A phenylalanine on a loop is the landmark of this site on the pre-mRNA cleavage factor Im 25 kDa subunit from grasses (Poaceae). The starting binder, a helical miniprotein of 64 residues, gathers side chains around its ring.

Target sequence: MGLEMEAAAAPAPAAAGEQGLEIYPLSRYYFGAKDAAGAPRGVETAADRALRLKANFAAHGLRTSVHGVLLVELFGHPHVLLLQVRNSSFVLPGGRLRPGEEELQGLKRKLSSKLSILDESEGDAEDEDEDDWQVGECIGMWWRSEFEAIPFPYMPPNFRMPKECIKLFLIRLPMSRQFIVPRNMKLLAVPLSQIHNNAQVYGPVISGIPNLLSKFALNVISD

Starting binder: MSENERVIKALERLAEEAGEGAKIAVNAYPFYAPDIPIDEKYVEEVERAKTAEEALKIVKKYLQ

Backbone model:
Amino acid sequence: MGLEMEAAAAPAPAAAGEQGLEIYPLSRYYFGAKDAAGAPRGVETAADRALRLKANFAAHGLRTSVHGVLLVELFGHPHVLLLQVRNSSFVLPGGRLRPGEEELQGLKRKLSSKLSILDESEGDAEDEDEDDWQVGECIGMWWRSEFEAIPFPYMPPNFRMPKECIKLFLIRLPMSRQFIVPRNMKLLAVPLSQIHNNAQVYGPVISGIPNLLSKFALNVISD
Amino acid sequence: MSENERVIKALERLAEEAGEGAKIAVNAYPFYAPDIPIDEKYVEEVERAKTAEEALKIVKKYLQ
């Protein structure tokens, strides 16, 4: 009975400069659904998409996408929260910044759009700060040298004009909160062990997450 | 059918009427399902469970 009131000492480094990351059980969170905002854009031909991407780059330059890495405990293991539309590929919550938009502001907007009762169009109504995402550090970046090219986890010296930068931010979840997901999307919890070395299923960005987390002391909490 | 298939079927049945959190947990169970036979007492308890939440608590006992 000797060690009771305090959690067992973290087995790994709690040294200065390293960050602990608290990962709470999925069962502490609440989940709901909402109607999808806006019209879907999935009815675009490949040619139309290519023209749109080219026009956007000409008008605004480098496209920046920001995404949150959200972790929960399930069955004693850390899981990342992913979204899926109709059995399509998996995506991290987040999305494209508006031209001139700050990364933190844009990330909070997109996270709320995908995971909160609040919606992008409602995000500029007055007092929307109650949806208070605690955004941690940027843990990784990927670069596309051409439209729709495979993203690289660094910028090769011969890239002339990169077309997209994808940034991942750690999101520190509170002990509990509500997640409200658009009805056309499915929220999934996928173990870090499953996405590691599995770019064929999850793509190079998501499958890179476990490596990016190696610098954190993961404190996985079970109930 | 195998013990694992019995557990999966029971979880899927219970998840149809469950809240979204339990559905997410049920969807993740196959990643952890054991390769070896599950003790029959747990399988029977899962099959008798009345809610997905109850079944998931039983599953956690053999998944650690």

That ring, the target's Phe75, meets the binder's second and fourth helices, and the second helix also lies across neighbouring target strands. All structures and effects on binding described here are computed predictions, with no laboratory measurement behind them. Each design changes residues of the working design, the best binder so far.

Problem: What happens with tyrosine in place of Ala28 and methionine in place of Leu56?

Solution: The pair is predicted to be strongly deleterious and is dropped. Ala28 grazes the target's Leu74, Phe75, His79 and Ala189, while Leu56 rests on Phe75. The new design cannot be placed reliably. Tyrosine may overcrowd the space around alanine, though methionine could share the blame.

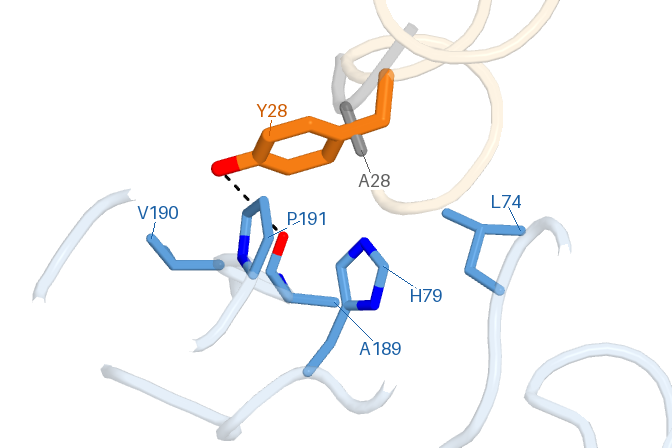
Tyrosine (orange) in place of Ala28 (gray), with the target's Leu74, His79 and Ala189 in blue. These views use one predicted model apiece and draw its polar contacts as dashes; the text goes by what most predictions agree on, which may be fewer bonds.

Problem: How does the binder fare with tyrosine in place of Phe31 and phenylalanine in place of Tyr32?

Solution: This exchange is predicted to be beneficial and becomes the working design. Position 31 still lies against the target's Pro191 and Gln194. Position 32 keeps the target's Phe75, His77, His79 and Pro191 but gives up a hydrogen bond to His79, and the binder's Tyr29 and Lys60 ease off Phe75. A hydroxyl may be better accommodated beside polar Gln194 than among the rings, but neither change is tested alone.

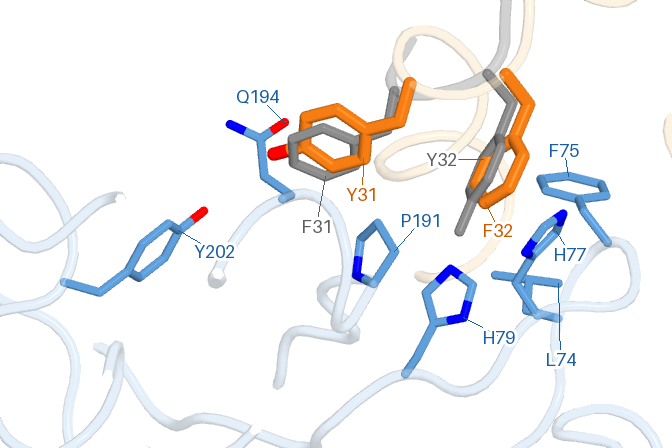
Tyrosine in place of Phe31 and phenylalanine in place of Tyr32, near the target's His79, Pro191 and Gln194.

Problem: What follows from valine in place of both Glu20 and Tyr29?

Solution: The result is predicted to be strongly deleterious, so the working design stands. Glu20 leans on the target's Phe31, which valine hardly reaches. Val29 engages the target's Phe75 more than tyrosine does, but the binder's Leu56 loses that ring. Valine's short reach and poor fit to helices may both matter.

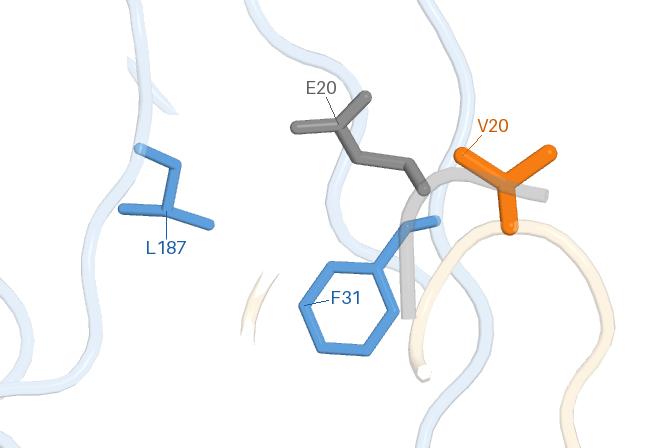
Valine in place of Glu20, beside the target's Phe31 and Leu187.

Problem: What about phenylalanine in place of Tyr29, arginine in place of Tyr31, methionine in place of Leu56 and lysine in place of Leu63?

Solution: Predicted to be strongly deleterious, this set is discarded. In the working design, Tyr31 covers the target's Pro191 and Gln194, while Leu56, Leu63 and, marginally, Tyr29 meet the target's Phe75. No dependable complex emerges afterward, perhaps because two charges now face largely nonpolar surfaces.

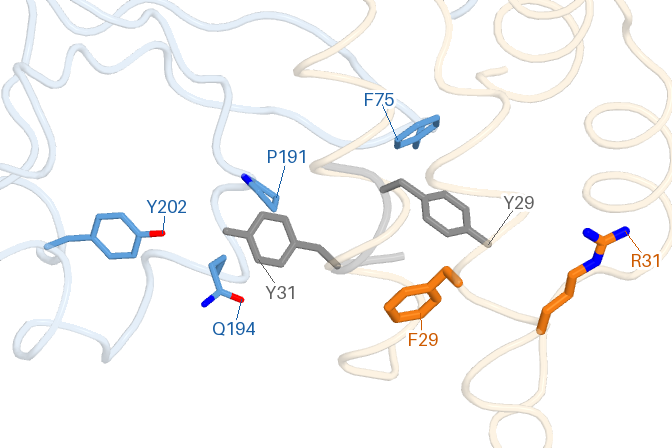
Arginine in place of Tyr31 and phenylalanine in place of Tyr29, overlaid on the earlier pose near the target's Phe75 and Pro191.

Problem: What do leucine in place of Val59 and lysine in place of Leu63 do?

Solution: They are predicted to be deleterious and are not kept. Both original side chains press against the target's Phe75. Leu59 finds no lasting contact, and Lys63 only skims the target's Gly76. The binder's Tyr29 returns to Phe75, apparently without making up for the lost hydrophobic cover.

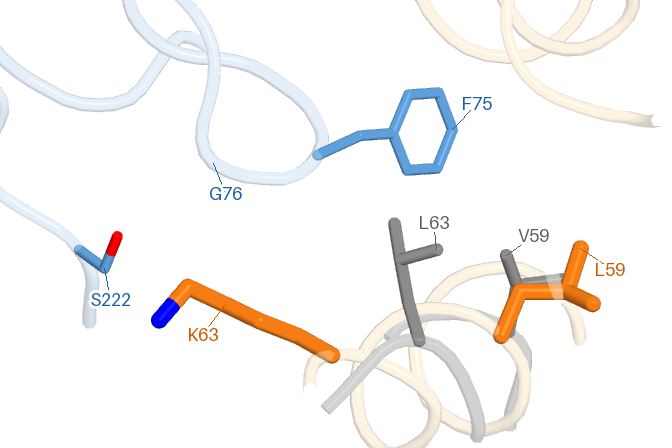
Leucine in place of Val59 and lysine in place of Leu63, near the target's Phe75 and Gly76.

Problem: What comes of valine in place of Ala10, leucine in place of Glu20, and glutamine in place of both Lys23 and Asn27?

Solution: The combination is predicted to be beneficial and is carried forward. Leu20 keeps glutamate's contact with the target's Phe31 and extends to the adjoining Gly32. Gln27 brushes the target's Lys186 and Leu188, where asparagine brushes only Leu188; positions 10 and 23 remain without stable contacts. A hydrophobic leucine beside an aromatic ring is a plausible contributor, though the gain belongs to the whole set.

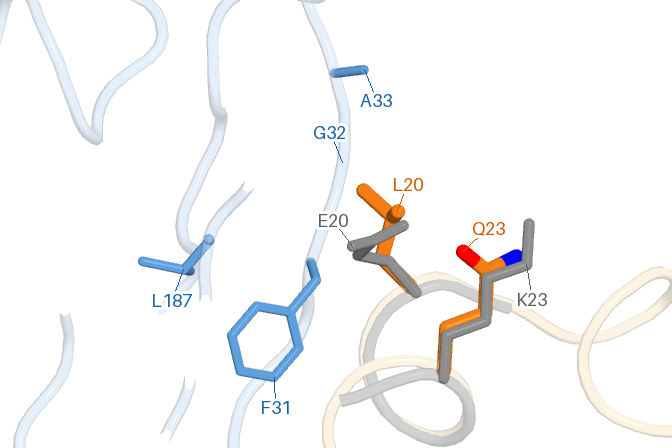
Leucine in place of Glu20 and glutamine in place of Lys23, near the target's Phe31 and Gly32.

Problem: What is the effect of glutamate in place of Arg6 and threonine in place of Ile8?

Solution: It is predicted to be strongly deleterious, and the pair is set aside. Neither original residue, both in the first helix, holds the target, yet the new design has no trustworthy placement. The contacts do not explain this.

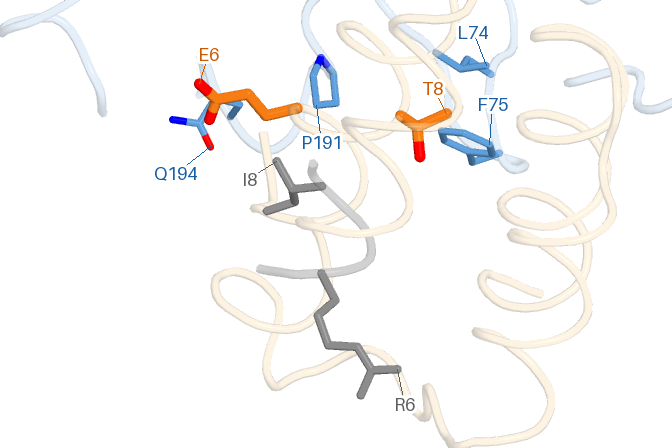
Glutamate in place of Arg6 and threonine in place of Ile8, overlaid on the earlier pose with the target's Phe75 and Pro191.

Problem: How does the binder respond to isoleucine in place of Leu20, aspartate in place of Ile24 and leucine in place of Phe32?

Solution: These changes are predicted to be strongly deleterious and are dropped. Ile24 sits in a hydrophobic patch formed by the target's Leu26, Phe31, Leu187 and Ala189. Leu20 shares Phe31, and the binder's Phe32 lies by the target's His77 and His79. No convincing complex remains. Burying aspartate's charge is a likely cost, although the other changes also disturb contact positions.

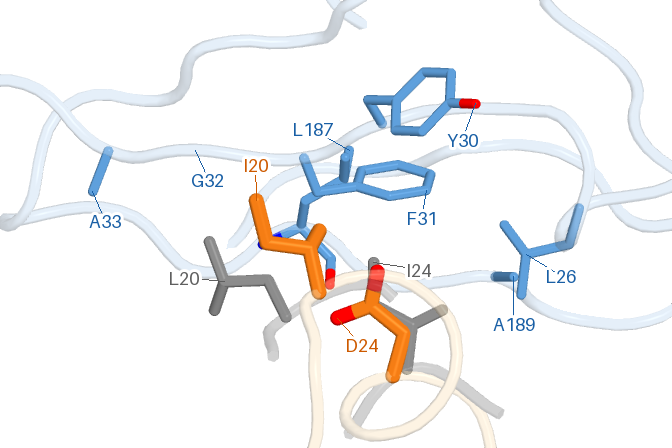
Isoleucine in place of Leu20 and aspartate in place of Ile24, overlaid on the earlier pose near the target's Leu26, Phe31 and Leu187.

Problem: What happens with glycine in place of Ala25, isoleucine in place of Tyr29 and phenylalanine in place of Leu56?

Solution: This design is predicted to be deleterious and is not adopted. Ala25 sits against the target's Leu74, whereas glycine only grazes that residue and the target's Leu26. Ile29 gains a closer contact with the target's Phe75, and Phe56 retains one. Losing alanine's methyl group may loosen both packing and helix.

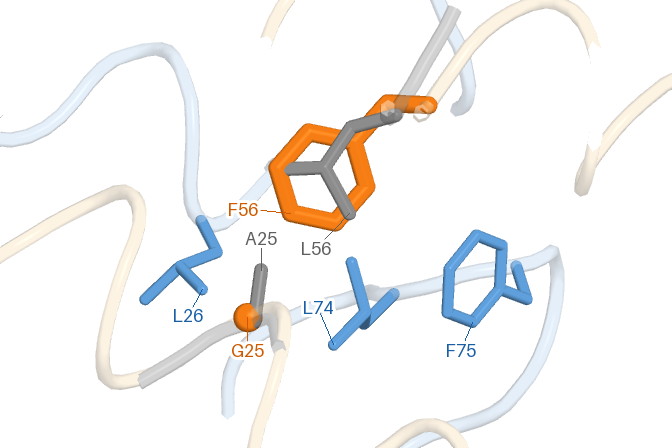
Glycine in place of Ala25 and phenylalanine in place of Leu56, with the target's Leu26, Leu74 and Phe75.

Problem: What about alanine in place of Val43 and lysine in place of Glu47?

Solution: Together they are predicted to be strongly deleterious, leaving the working design as it is. Both original residues lie in the third helix, without persistent target contacts. The new design's position is uncertain, and the interface offers no explanation.

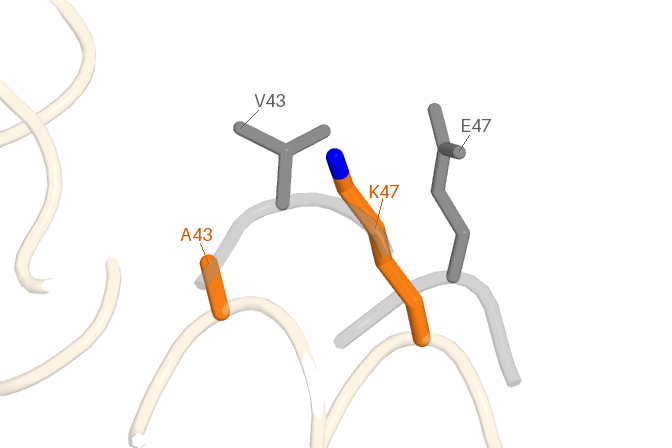
Alanine in place of Val43 and lysine in place of Glu47, overlaid on the earlier pose with no target residue nearby.

Problem: And if alanine in place of Val43 comes with leucine in place of Glu3?

Solution: That pairing is predicted to be neutral, so the working design stays. Neither position engages the target before or after. Since Ala43 is tolerated here, the charge reversal at position 47 becomes the likelier culprit in the previous design.

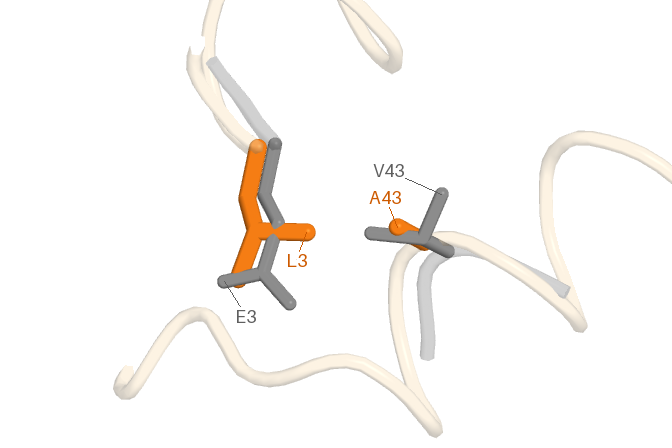
Leucine in place of Glu3 and alanine in place of Val43, with no target residue close enough to draw.

Problem: What results from leucine in place of Glu3, threonine in place of Ile8 and glutamine in place of Asp35?

Solution: The trio is predicted to be beneficial and enters the working design. None of these residues, old or new, touches the target consistently, so contacts cannot account for the gain. Thr8 is evidently acceptable in this company, which casts suspicion on Glu6 in their earlier pairing.

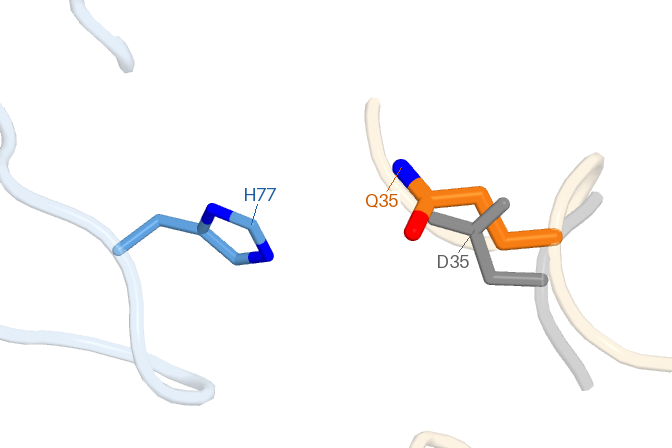
Glutamine in place of Asp35, with the target's His77.

Problem: What do methionine in place of Gly21 and tyrosine in place of Val59 bring?

Solution: Their joint effect is predicted to be strongly deleterious, and neither is kept. Gly21 just reaches the target's Leu26 and Phe31, and Val59 abuts the target's Phe75. The altered binder finds no clear seat, suggesting too little room for a large side chain at one or both positions.

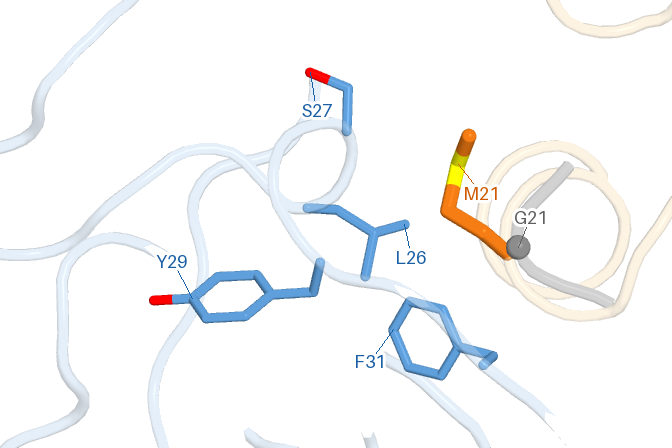
Methionine in place of Gly21, near the target's Leu26 and Phe31.

Problem: How do leucine in place of Ala25, tyrosine in place of both Leu56 and Lys60, and glutamine in place of Leu63 fare?

Solution: As a group they are predicted to be strongly deleterious and are discarded. Beforehand, Ala25 meets the target's Leu74, both leucines meet its Phe75, and Lys60 hydrogen-bonds to the backbone of its Asp223. Afterward, the complex is too uncertain to read. Added bulk and lost hydrophobic cover could both contribute.

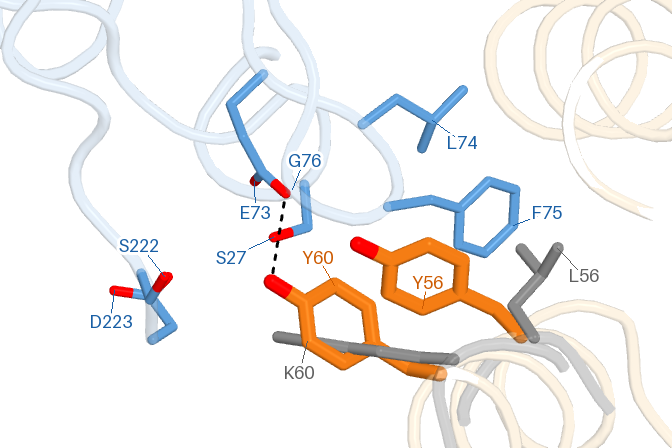
Tyrosine in place of both Leu56 and Lys60, near the target's Phe75 and Asp223.

Problem: What follows from tryptophan in place of Tyr31 and glutamine in place of Leu56?

Solution: The pair is predicted to be deleterious and is left out. Trp31 preserves the contacts with the target's Pro191 and Gln194, and Gln56 still meets its Phe75, but the binder's Lys60 loses the hydrogen bond to the target's Asp223. That loss, or a polar amide against the ring, may explain the decline.

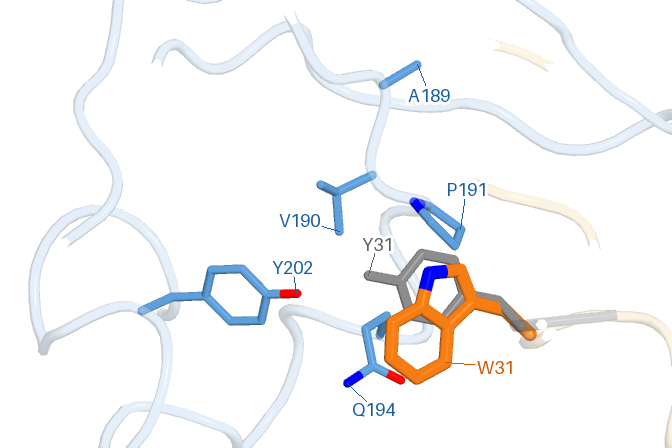
Tryptophan in place of Tyr31, beside the target's Pro191, Gln194 and Tyr202.

Problem: What happens with tryptophan in place of Ile24, methionine in place of Phe32 and isoleucine in place of Leu63?

Solution: This set is predicted to be strongly deleterious and is rejected. Ile24 occupies the patch around the target's Leu26 and Leu187, while Phe32 and Leu63 both meet its Phe75. No reliable arrangement is found after the changes. Tryptophan may overfill the patch, and methionine lacks phenylalanine's flat face.

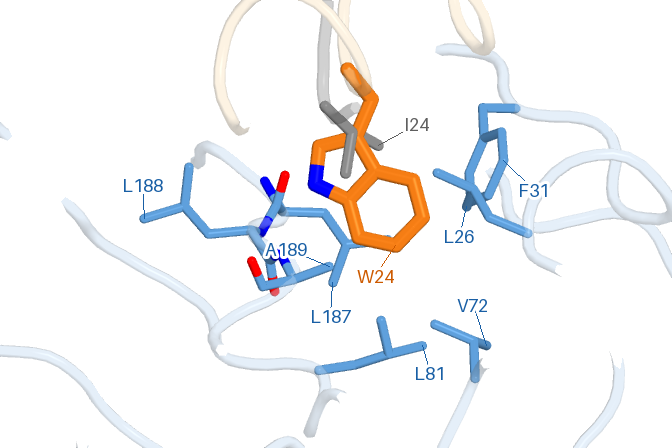
Tryptophan in place of Ile24, among the target's Leu26, Phe31, Leu187 and Ala189.

The best design overall is the twelfth, predicted to be a large improvement on the start. It carries Leu3, Thr8, Val10, Leu20, Gln23, Gln27, Tyr31, Phe32 and Gln35, and its interface is modelled with confidence.

Final binder: MSLNERVTKVLERLAEEAGLGAQIAVQAYPYFAPQIPIDEKYVEEVERAKTAEEALKIVKKYLQ

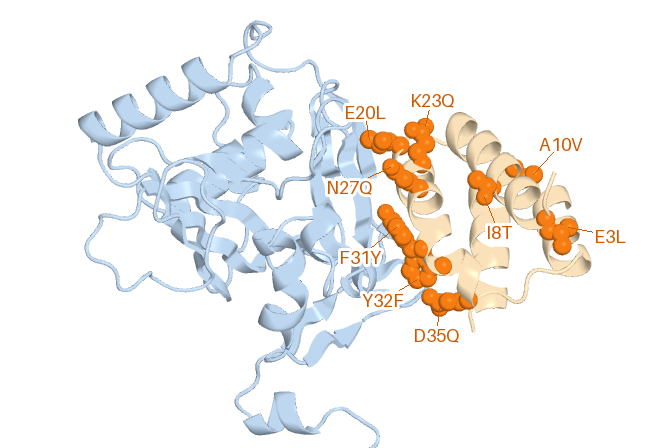
The final complex, with the target pale blue, the binder pale orange and side chains that differ from the start as orange spheres.

Against this target, the predictions favor a closely fitted, mostly hydrophobic face. On the binder's second helix, that means leucine at 20 against the target's Phe31 and Gly32, isoleucine at 24 in the adjoining patch, and alanine at 25 against its Leu74. Aromatic rings follow: tyrosine at 31 on the target's Pro191 and Gln194, and phenylalanine at 32 among its Phe75, His77 and His79. From the fourth helix, Leu56, Val59 and Leu63 give Phe75 an aliphatic cover, while Lys60 reaches the backbone of the target's Asp223.

Because the changes come in groups, lessons about single positions remain inferences. The predictions disfavor bulk at binder positions 21 and 28, charge or a large ring at 24, loss of the ring at 32, and polar or larger replacements at 56, 59 and 63. Residues away from the interface also shift the predictions in both directions, so they cannot be assumed free to vary.